Biochemist: The target is a YbjN domain-containing protein from Ottowia.

Its sequence is: MTDHLPEGKLPDSIASIIEDMPLVISKISAGQLMNLAREEGYSCSLDEDGDLLWKMDGYTTYLFISKSGRIITFQTGFQCGDEDEAALLQRINQWHRGIRFARTYYEKRPENADLLKLELDIDLTGGVTKERLIDFLITCRDMFGKWRAEVLD

The starting binder, a nanobody numbered sequentially along its chain, is: QVQLVESGGGLAKPGGSLRLSCVATGTLGKIQIMGWYRQAPGKDRELVAEIFKSGDTDYADSVKGRFTISRDDAKNAVYLQMSDLKSEDTAVYYCNILVIEETPDRKEPFQYWGQGTRVTVSS

Predicted starting complex, target first:
Amino acid sequence: MTDHLPEGKLPDSIASIIEDMPLVISKISAGQLMNLAREEGYSCSLDEDGDLLWKMDGYTTYLFISKSGRIITFQTGFQCGDEDEAALLQRINQWHRGIRFARTYYEKRPENADLLKLELDIDLTGGVTKERLIDFLITCRDMFGKWRAEVLD
Amino acid sequence: QVQLVESGGGLAKPGGSLRLSCVATGTLGKIQIMGWYRQAPGKDRELVAEIFKSGDTDYADSVKGRFTISRDDAKNAVYLQMSDLKSEDTAVYYCNILVIEETPDRKEPFQYWGQGTRVTVSS
């Protein structure tokens, strides 16, 4: 079987696709994760700093990759309204009592609006399958939808 | 305190124009994205337009060619020039900014929303 591509220039995204993901993935680049997410139909792109943003349900969220390429962190953060802090902390506690995977927390900021955050990590150390990464993205989307309904709102 | 102050909404006739403005004040990190969303009664909030720090823009299909977004980083301001207004443009328009704050260990994205400015297009 011939193993060489035809002569010609390939775009960077095609070159990334031609480099097959191994069956066991222990690190990943932003470009590889973007391509995987786009293959699954998600609206993902790199910003000018090379960070991967993910637009879903009319919101912008981020997928950050650690320097080593071994940790992917789904993150979003929203300013709180003027709701009562005790009531907000009660909803956060109820979230953690009933929900796996994603963590949410409140951050008091004396100089800025207080923030409500949602985060979810996956550690690729030791290796994961491509299917596990796809499931991670599904979990992020599901958690974000639930979080908006149960904690943010 | 971070505050987003929107202005420029109001009543317009079909075919008319409005210019929305939003100024962000307070202690902010790096403003990566500035944009406008809108929400009509009984509908989900939708992106109208956004502009990145680089100047790159993205528009909803329904407003392409009619609306223009711009930003002024010296003032931490974003503007939406709306032309050829239609009745379906009637909504509350929300300013949105996304800030990236960086610590030694990680980046943290935060979004801030304005209180909204009403745009009504009717004959």

Structural biologist: All the structures and binding outcomes here are predictions, with no affinity measurements behind them.

Biochemist: With the starting nanobody as the template, what does leucine in place of Lys107 do?

Structural biologist: It is predicted to diminish binding greatly. Lys107, in the binder's CDR3 loop, lies against the target's Phe64 and forms a salt bridge with its Asp51. Leucine is hydrophobic and cannot pair with an acid, which may be the problem, but the mutant cannot be placed reliably on the target. The template keeps lysine.

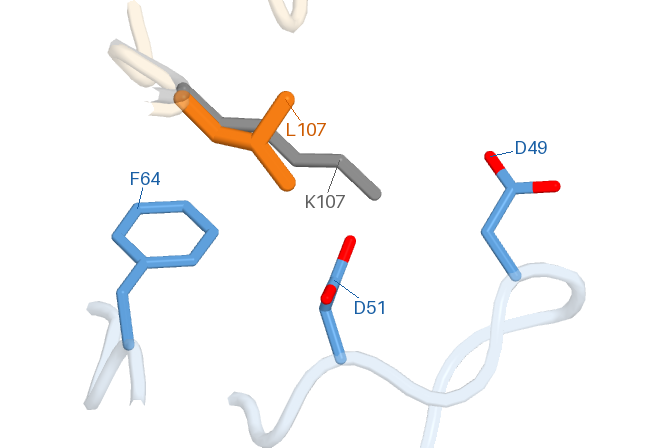
Leucine (orange) in place of binder Lys107 (gray), with target Asp49, Asp51 and Phe64 in blue. Dashes in these pictures mark polar contacts in a single prediction; the description keeps to bonds found in a majority of the models.

Biochemist: What about aspartate in place of Arg106?

Structural biologist: That mutation is predicted to diminish binding. This CDR3 arginine pairs with the target's Glu119, although it also sits near the positive Arg103. Aspartate finds no lasting contact, which suggests that the salt bridge is worth more than relief from the repulsion. Elsewhere, binder Asp58 gains a bridge to target Lys55, and binder Lys30 loses its bridge to target Asp49. Arginine stays.

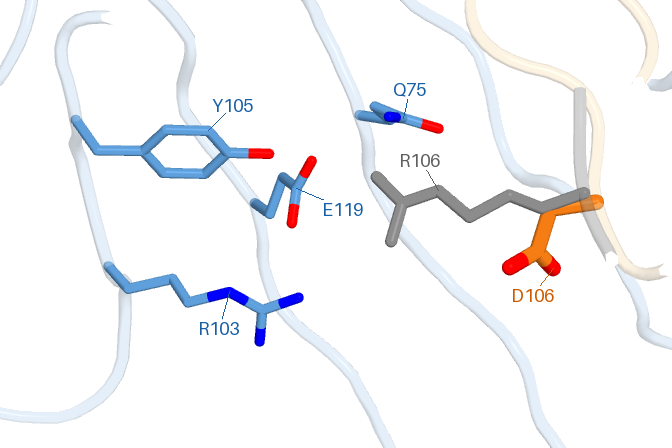
Aspartate in place of binder Arg106, with target Arg103, Tyr105 and Glu119.

Biochemist: And phenylalanine in place of Lys107?

Structural biologist: Binding is predicted to diminish sharply, so the template is unchanged. No trustworthy bound arrangement emerges. A ring might seem a natural partner for the target's Phe64, but neither hydrophobic replacement stands in for lysine. I infer that the positive charge beside target Asp51 matters.

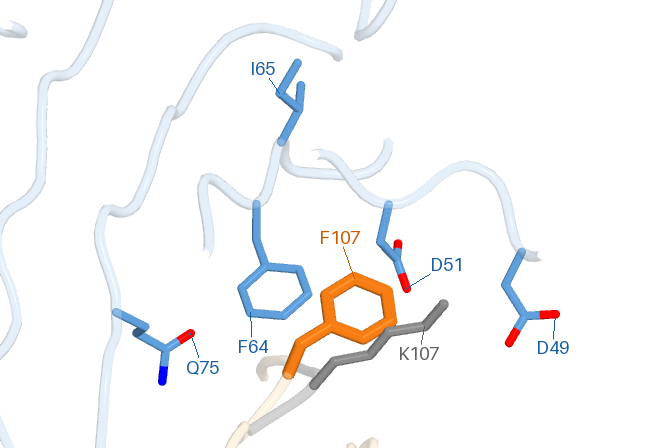
Phenylalanine in place of binder Lys107, with target Asp49, Asp51, Phe64 and Gln75.

Biochemist: How does alanine in place of Ser54, in CDR2, fare?

Structural biologist: Predicted binding is about the same. Both residues rest against the target's Glu48 and hydrogen-bond to it through their backbone, so the serine hydroxyl appears dispensable. With no clear gain, the mutation is not carried forward.

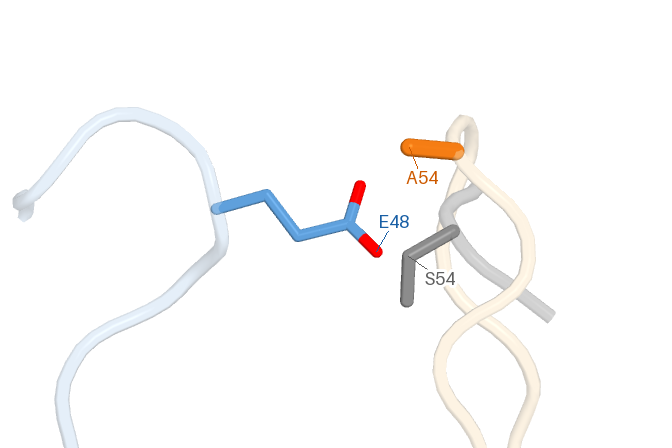
Alanine in place of binder Ser54, with target Glu48.

Biochemist: In CDR1, what comes of asparagine in place of Thr27?

Structural biologist: It makes little difference to predicted binding. Threonine only grazes the target's loop residues Glu111 and Asn112, and asparagine grazes just Asn112, so little seems to be at stake. Binder Phe110 picks up contact with target Arg109, while binder Lys30 loses its bridge to target Asp49. Thr27 remains.

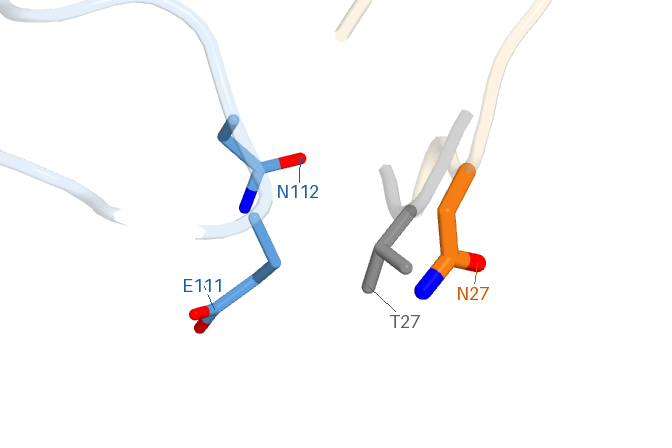
Asparagine in place of binder Thr27, with target Glu111 and Asn112.

Biochemist: What about proline in place of Ser54?

Structural biologist: Proline is predicted to diminish binding and is left out. The packing and backbone hydrogen bond with target Glu48 disappear, although binder Asp58 gains a bridge to target Lys55. Since alanine is tolerated, the likely cause is the backbone: proline has no amide hydrogen to donate, and its ring restricts the loop's shape.

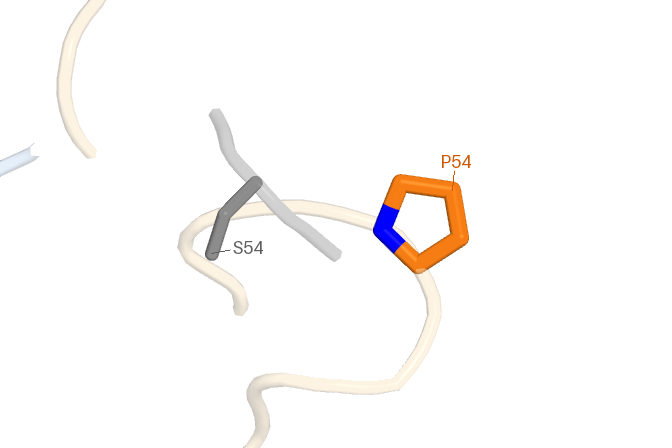
Proline in place of binder Ser54, with the old binder overlaid on the new pose and no target residue near enough to draw.

Biochemist: What happens with phenylalanine in place of Glu108?

Structural biologist: This is predicted to boost binding, and the mutant becomes the template. The CDR3 glutamate forms a salt bridge with target Lys117 but lies close to the target's own negative Glu107. Phenylalanine only brushes target Gln75, Tyr105, Lys117 and Glu119, so removing repulsion may count for more than new packing. Elsewhere, binder Phe52 gains contact with target Glu48, while binder Lys30 and Trp113 lose their respective contacts with target Asp49 and Tyr59.

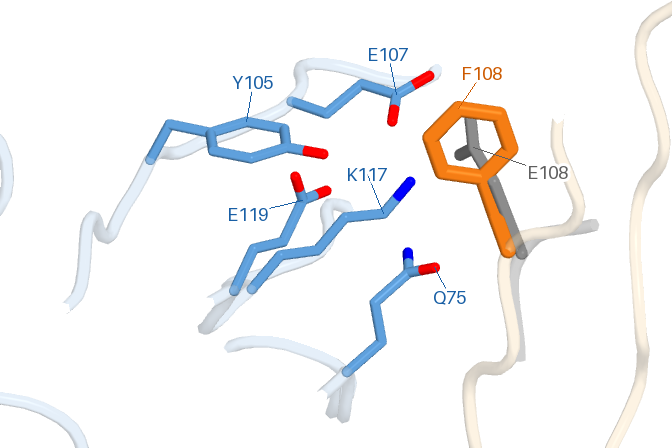
Phenylalanine in place of binder Glu108, with target Gln75, Tyr105, Glu107, Lys117 and Glu119.

Biochemist: On that template, what does valine in place of Ile100 do?

Structural biologist: It is predicted to diminish binding greatly, so isoleucine stays. Either CDR3 residue packs against target Tyr62, and valine is just a carbon smaller. Binder Gln32 loses its hydrogen bond to target Asp47, and binder Phe52 and Lys53 lose interactions with target Glu48, though other contacts form. The shorter side chain may shift how the loops sit, but the contacts don't explain so large an effect.

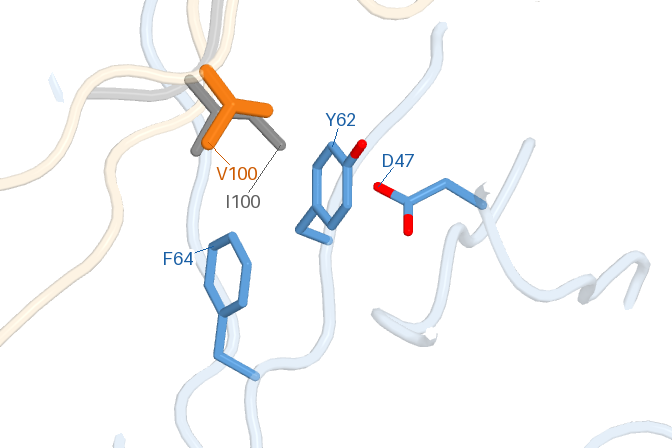
Valine in place of binder Ile100, with target Asp47, Tyr62 and Phe64.

Biochemist: And tyrosine in place of Gln111?

Structural biologist: The prediction is a boost in binding, and Tyr111 joins Phe108 in the template. This CDR3 glutamine pairs backbone to backbone with target Gly77 and Gln79, hydrogen-bonds to the backbone of Thr60 and leans on Phe78. Tyrosine preserves all of that and adds target Tyr59, so its ring plausibly suits this aromatic patch while retaining a polar tip. Other contacts shift too: binder Lys30 bridges to target Glu48 and Asp49, while binder Gln32 loses hydrogen bonds to that acidic stretch.

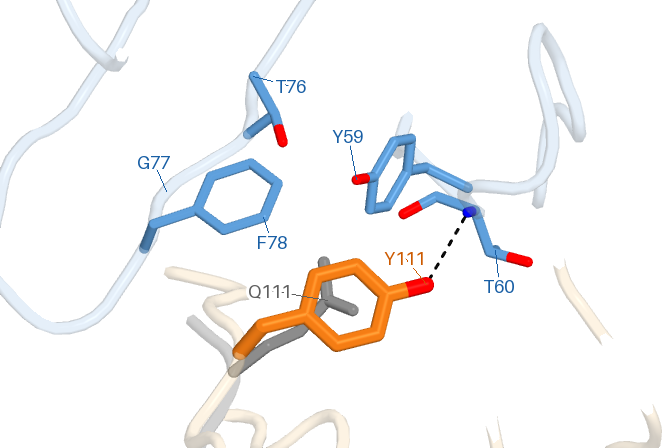
Tyrosine in place of binder Gln111, with target Tyr59, Thr60, Gly77 and Phe78.

Biochemist: How about serine in place of Pro109?

Structural biologist: Serine is predicted to boost binding and is carried into the template. Proline, also in CDR3, packs against target Tyr62, Phe64 and Gln75. Serine gives up Phe64 but keeps Tyr62 and the backbone pairing with target Gly77, and it hydrogen-bonds to Gln75 through both backbone and side chain. Satisfying that glutamine's polar amide probably helps, even though binder Lys107 loses its own hydrogen bond to it. Binder Phe108 now settles against Gln75 as well.

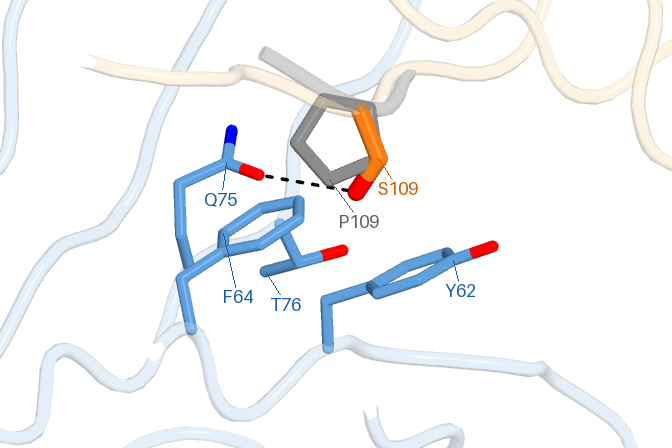
Serine in place of binder Pro109, with target Tyr62, Phe64 and Gln75.

Biochemist: What does histidine in place of Lys53 do?

Structural biologist: Predicted binding hardly moves. Both CDR2 residues lie against target Glu48. Histidine adds a hydrogen bond to it, as does the backbone of binder Ser54, but such bonds may merely replace those made with water. The template keeps Lys53.

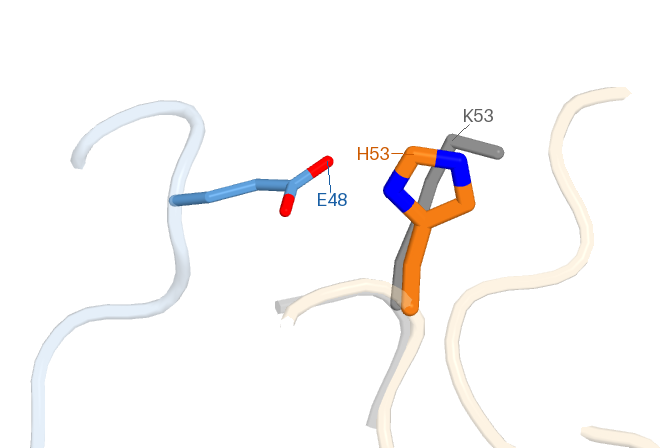
Histidine in place of binder Lys53, with target Glu48.

Biochemist: And arginine in place of Lys30?

Structural biologist: The mutant is expected to bind about as well as the template, and isn't adopted. The CDR1 lysine bridges to target Glu48 and Asp49, whereas arginine reaches only Asp49, which binder Lys107 now also engages. The charge pairs rearrange with no evident benefit.

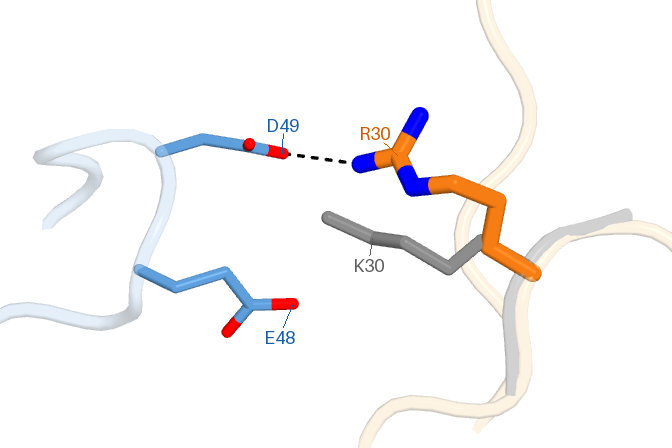
Arginine in place of binder Lys30, with target Glu48 and Asp49.

Biochemist: What follows from threonine in place of Leu98?

Structural biologist: Binding is predicted to diminish steeply. This CDR3 leucine covers Thr60 and Tyr62 on a target strand, while the shorter, more polar threonine scarcely reaches Thr60. Binder Ser109 also loses its packing against Tyr62 and its backbone bond to target Gln75, and binder Glu102 ends up near the target's negative Asp49 and Asp51. Leucine's bulk may help seat the whole loop, and it is retained.

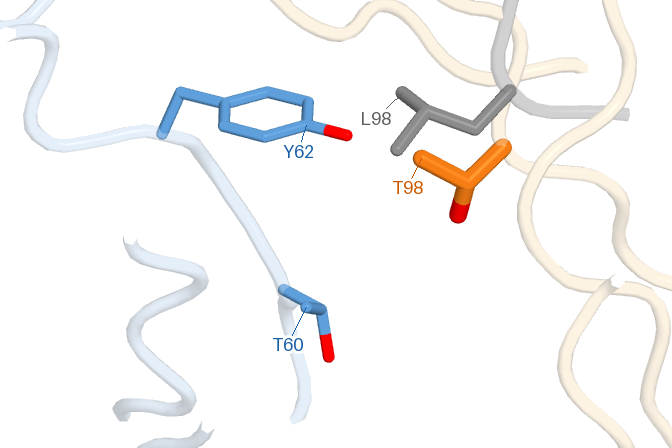
Threonine in place of binder Leu98, with target Thr60 and Tyr62.

Biochemist: What about aspartate in place of Glu50?

Structural biologist: No real change in binding is predicted. Either acid at this CDR2 position forms a salt bridge with target Lys55, whose flexible side chain can presumably accommodate a shorter partner. Glu50 stays.

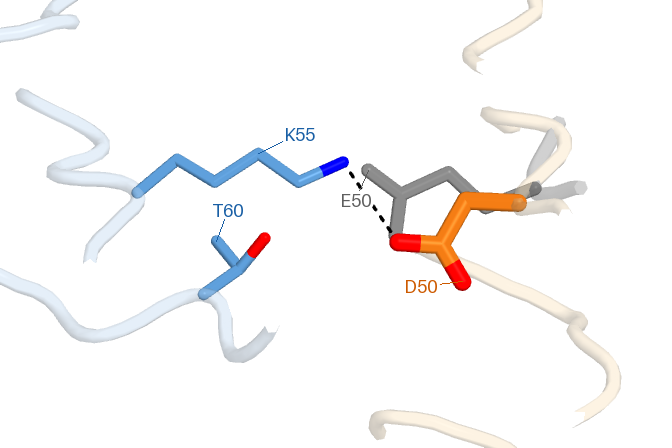
Aspartate in place of binder Glu50, with target Lys55 and Thr60.

Biochemist: How does arginine in place of Tyr112 fare?

Structural biologist: It is predicted to diminish binding, so the template keeps this CDR3 tyrosine. The ring lies across target Gln79, Ala113 and Leu115. Arginine holds on to Gln79 and hydrogen-bonds to it, but leaves the nonpolar Ala113 and Leu115, which probably suit a ring better. Binder Ser109 also loses its backbone pairing with target Gly77, and new polar contacts from binder Arg106 and Lys107 apparently don't compensate.

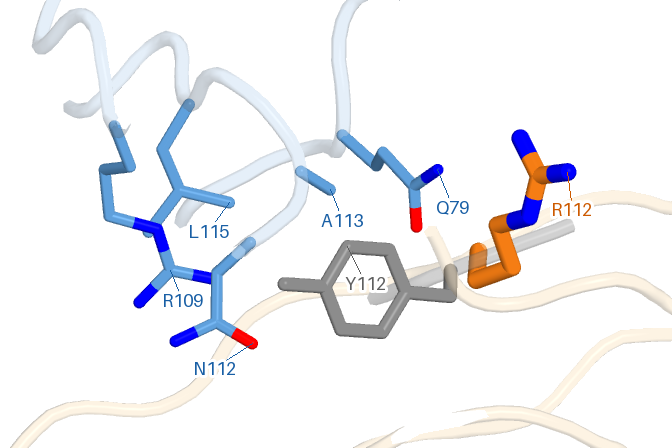
Arginine in place of binder Tyr112, with target Gln79, Arg109, Ala113 and Leu115.

Biochemist: And asparagine in place of Lys30?

Structural biologist: Predicted binding holds roughly steady, and lysine remains. The salt bridges to target Glu48 and Asp49 give way to a glancing contact with Asp49, and binder Leu98 slips off target Tyr62. Together with the arginine mutant, this suggests that a charge at position 30 contributes little.

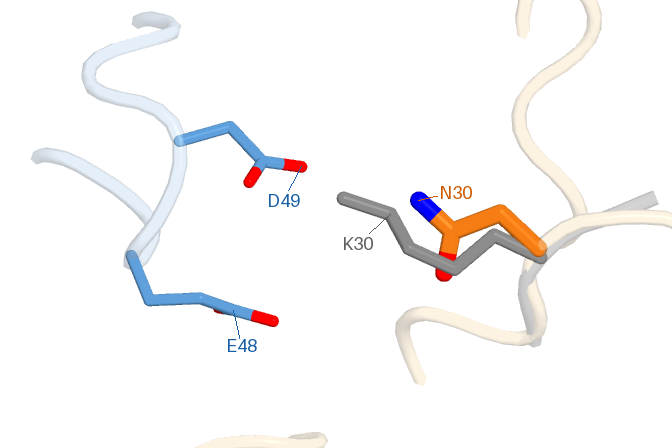
Asparagine in place of binder Lys30, with target Glu48 and Asp49.

Biochemist: What does isoleucine in place of Leu28 do?

Structural biologist: It leaves predicted binding essentially unchanged and is not kept. The CDR1 leucine only skims target Asn112, and isoleucine makes no persistent contact, as fits a position at the rim of the interface.

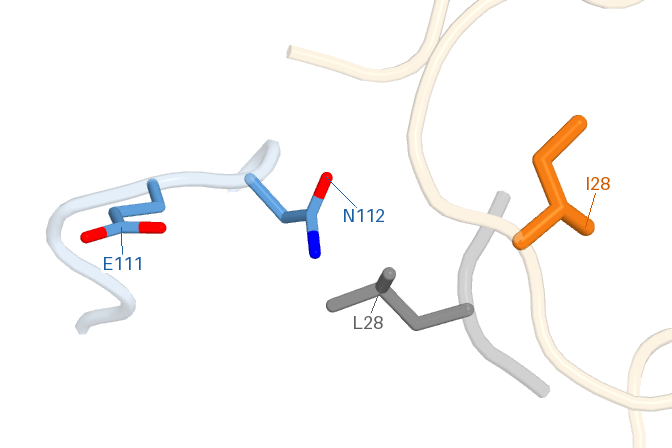
Isoleucine in place of binder Leu28, with target Glu111 and Asn112.

Biochemist: Which design comes out best overall?

Structural biologist: The template with phenylalanine in place of Glu108, serine in place of Pro109 and tyrosine in place of Gln111. Together these mutations are predicted to boost binding greatly over the starting nanobody, and the interface is modelled with confidence.

Its sequence is: QVQLVESGGGLAKPGGSLRLSCVATGTLGKIQIMGWYRQAPGKDRELVAEIFKSGDTDYADSVKGRFTISRDDAKNAVYLQMSDLKSEDTAVYYCNILVIEETPDRKFSFYYWGQGTRVTVSS

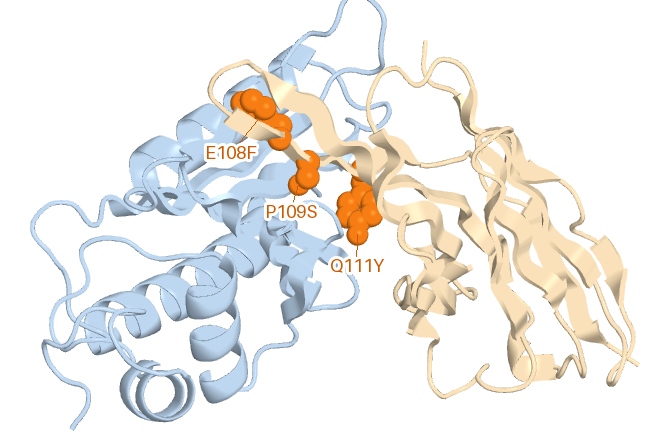
The whole final complex, with the target pale blue, the binder pale orange and its Phe108, Ser109 and Tyr111 side chains as orange spheres.

Biochemist: So what does this target want from a binder?

Structural biologist: The predictions favor an interface carried mainly by CDR3, with its backbone paired to the target strand at Gly77 and Gln79. They favor full-sized aliphatic side chains at binder Leu98 and Ile100, over target Tyr62, and positive charges at binder Arg106 and Lys107, facing target Glu119 and Asp51 respectively.

Further along the binder, they prefer a neutral ring to an acid at 108, and a small side chain at 109 that can hydrogen-bond to target Gln75. Tyrosine suits both 111, against target Tyr59 and Phe78, and 112, against target Ala113 and Leu115. The mutations tried at binder positions 27, 28, 30, 50 and 53 make little predicted difference.

The changes to avoid in the binder, on these predictions, are shortening Leu98 or Ile100, making position 107 hydrophobic, reversing the charge at 106, trading the ring at 112 for arginine and putting proline at 54.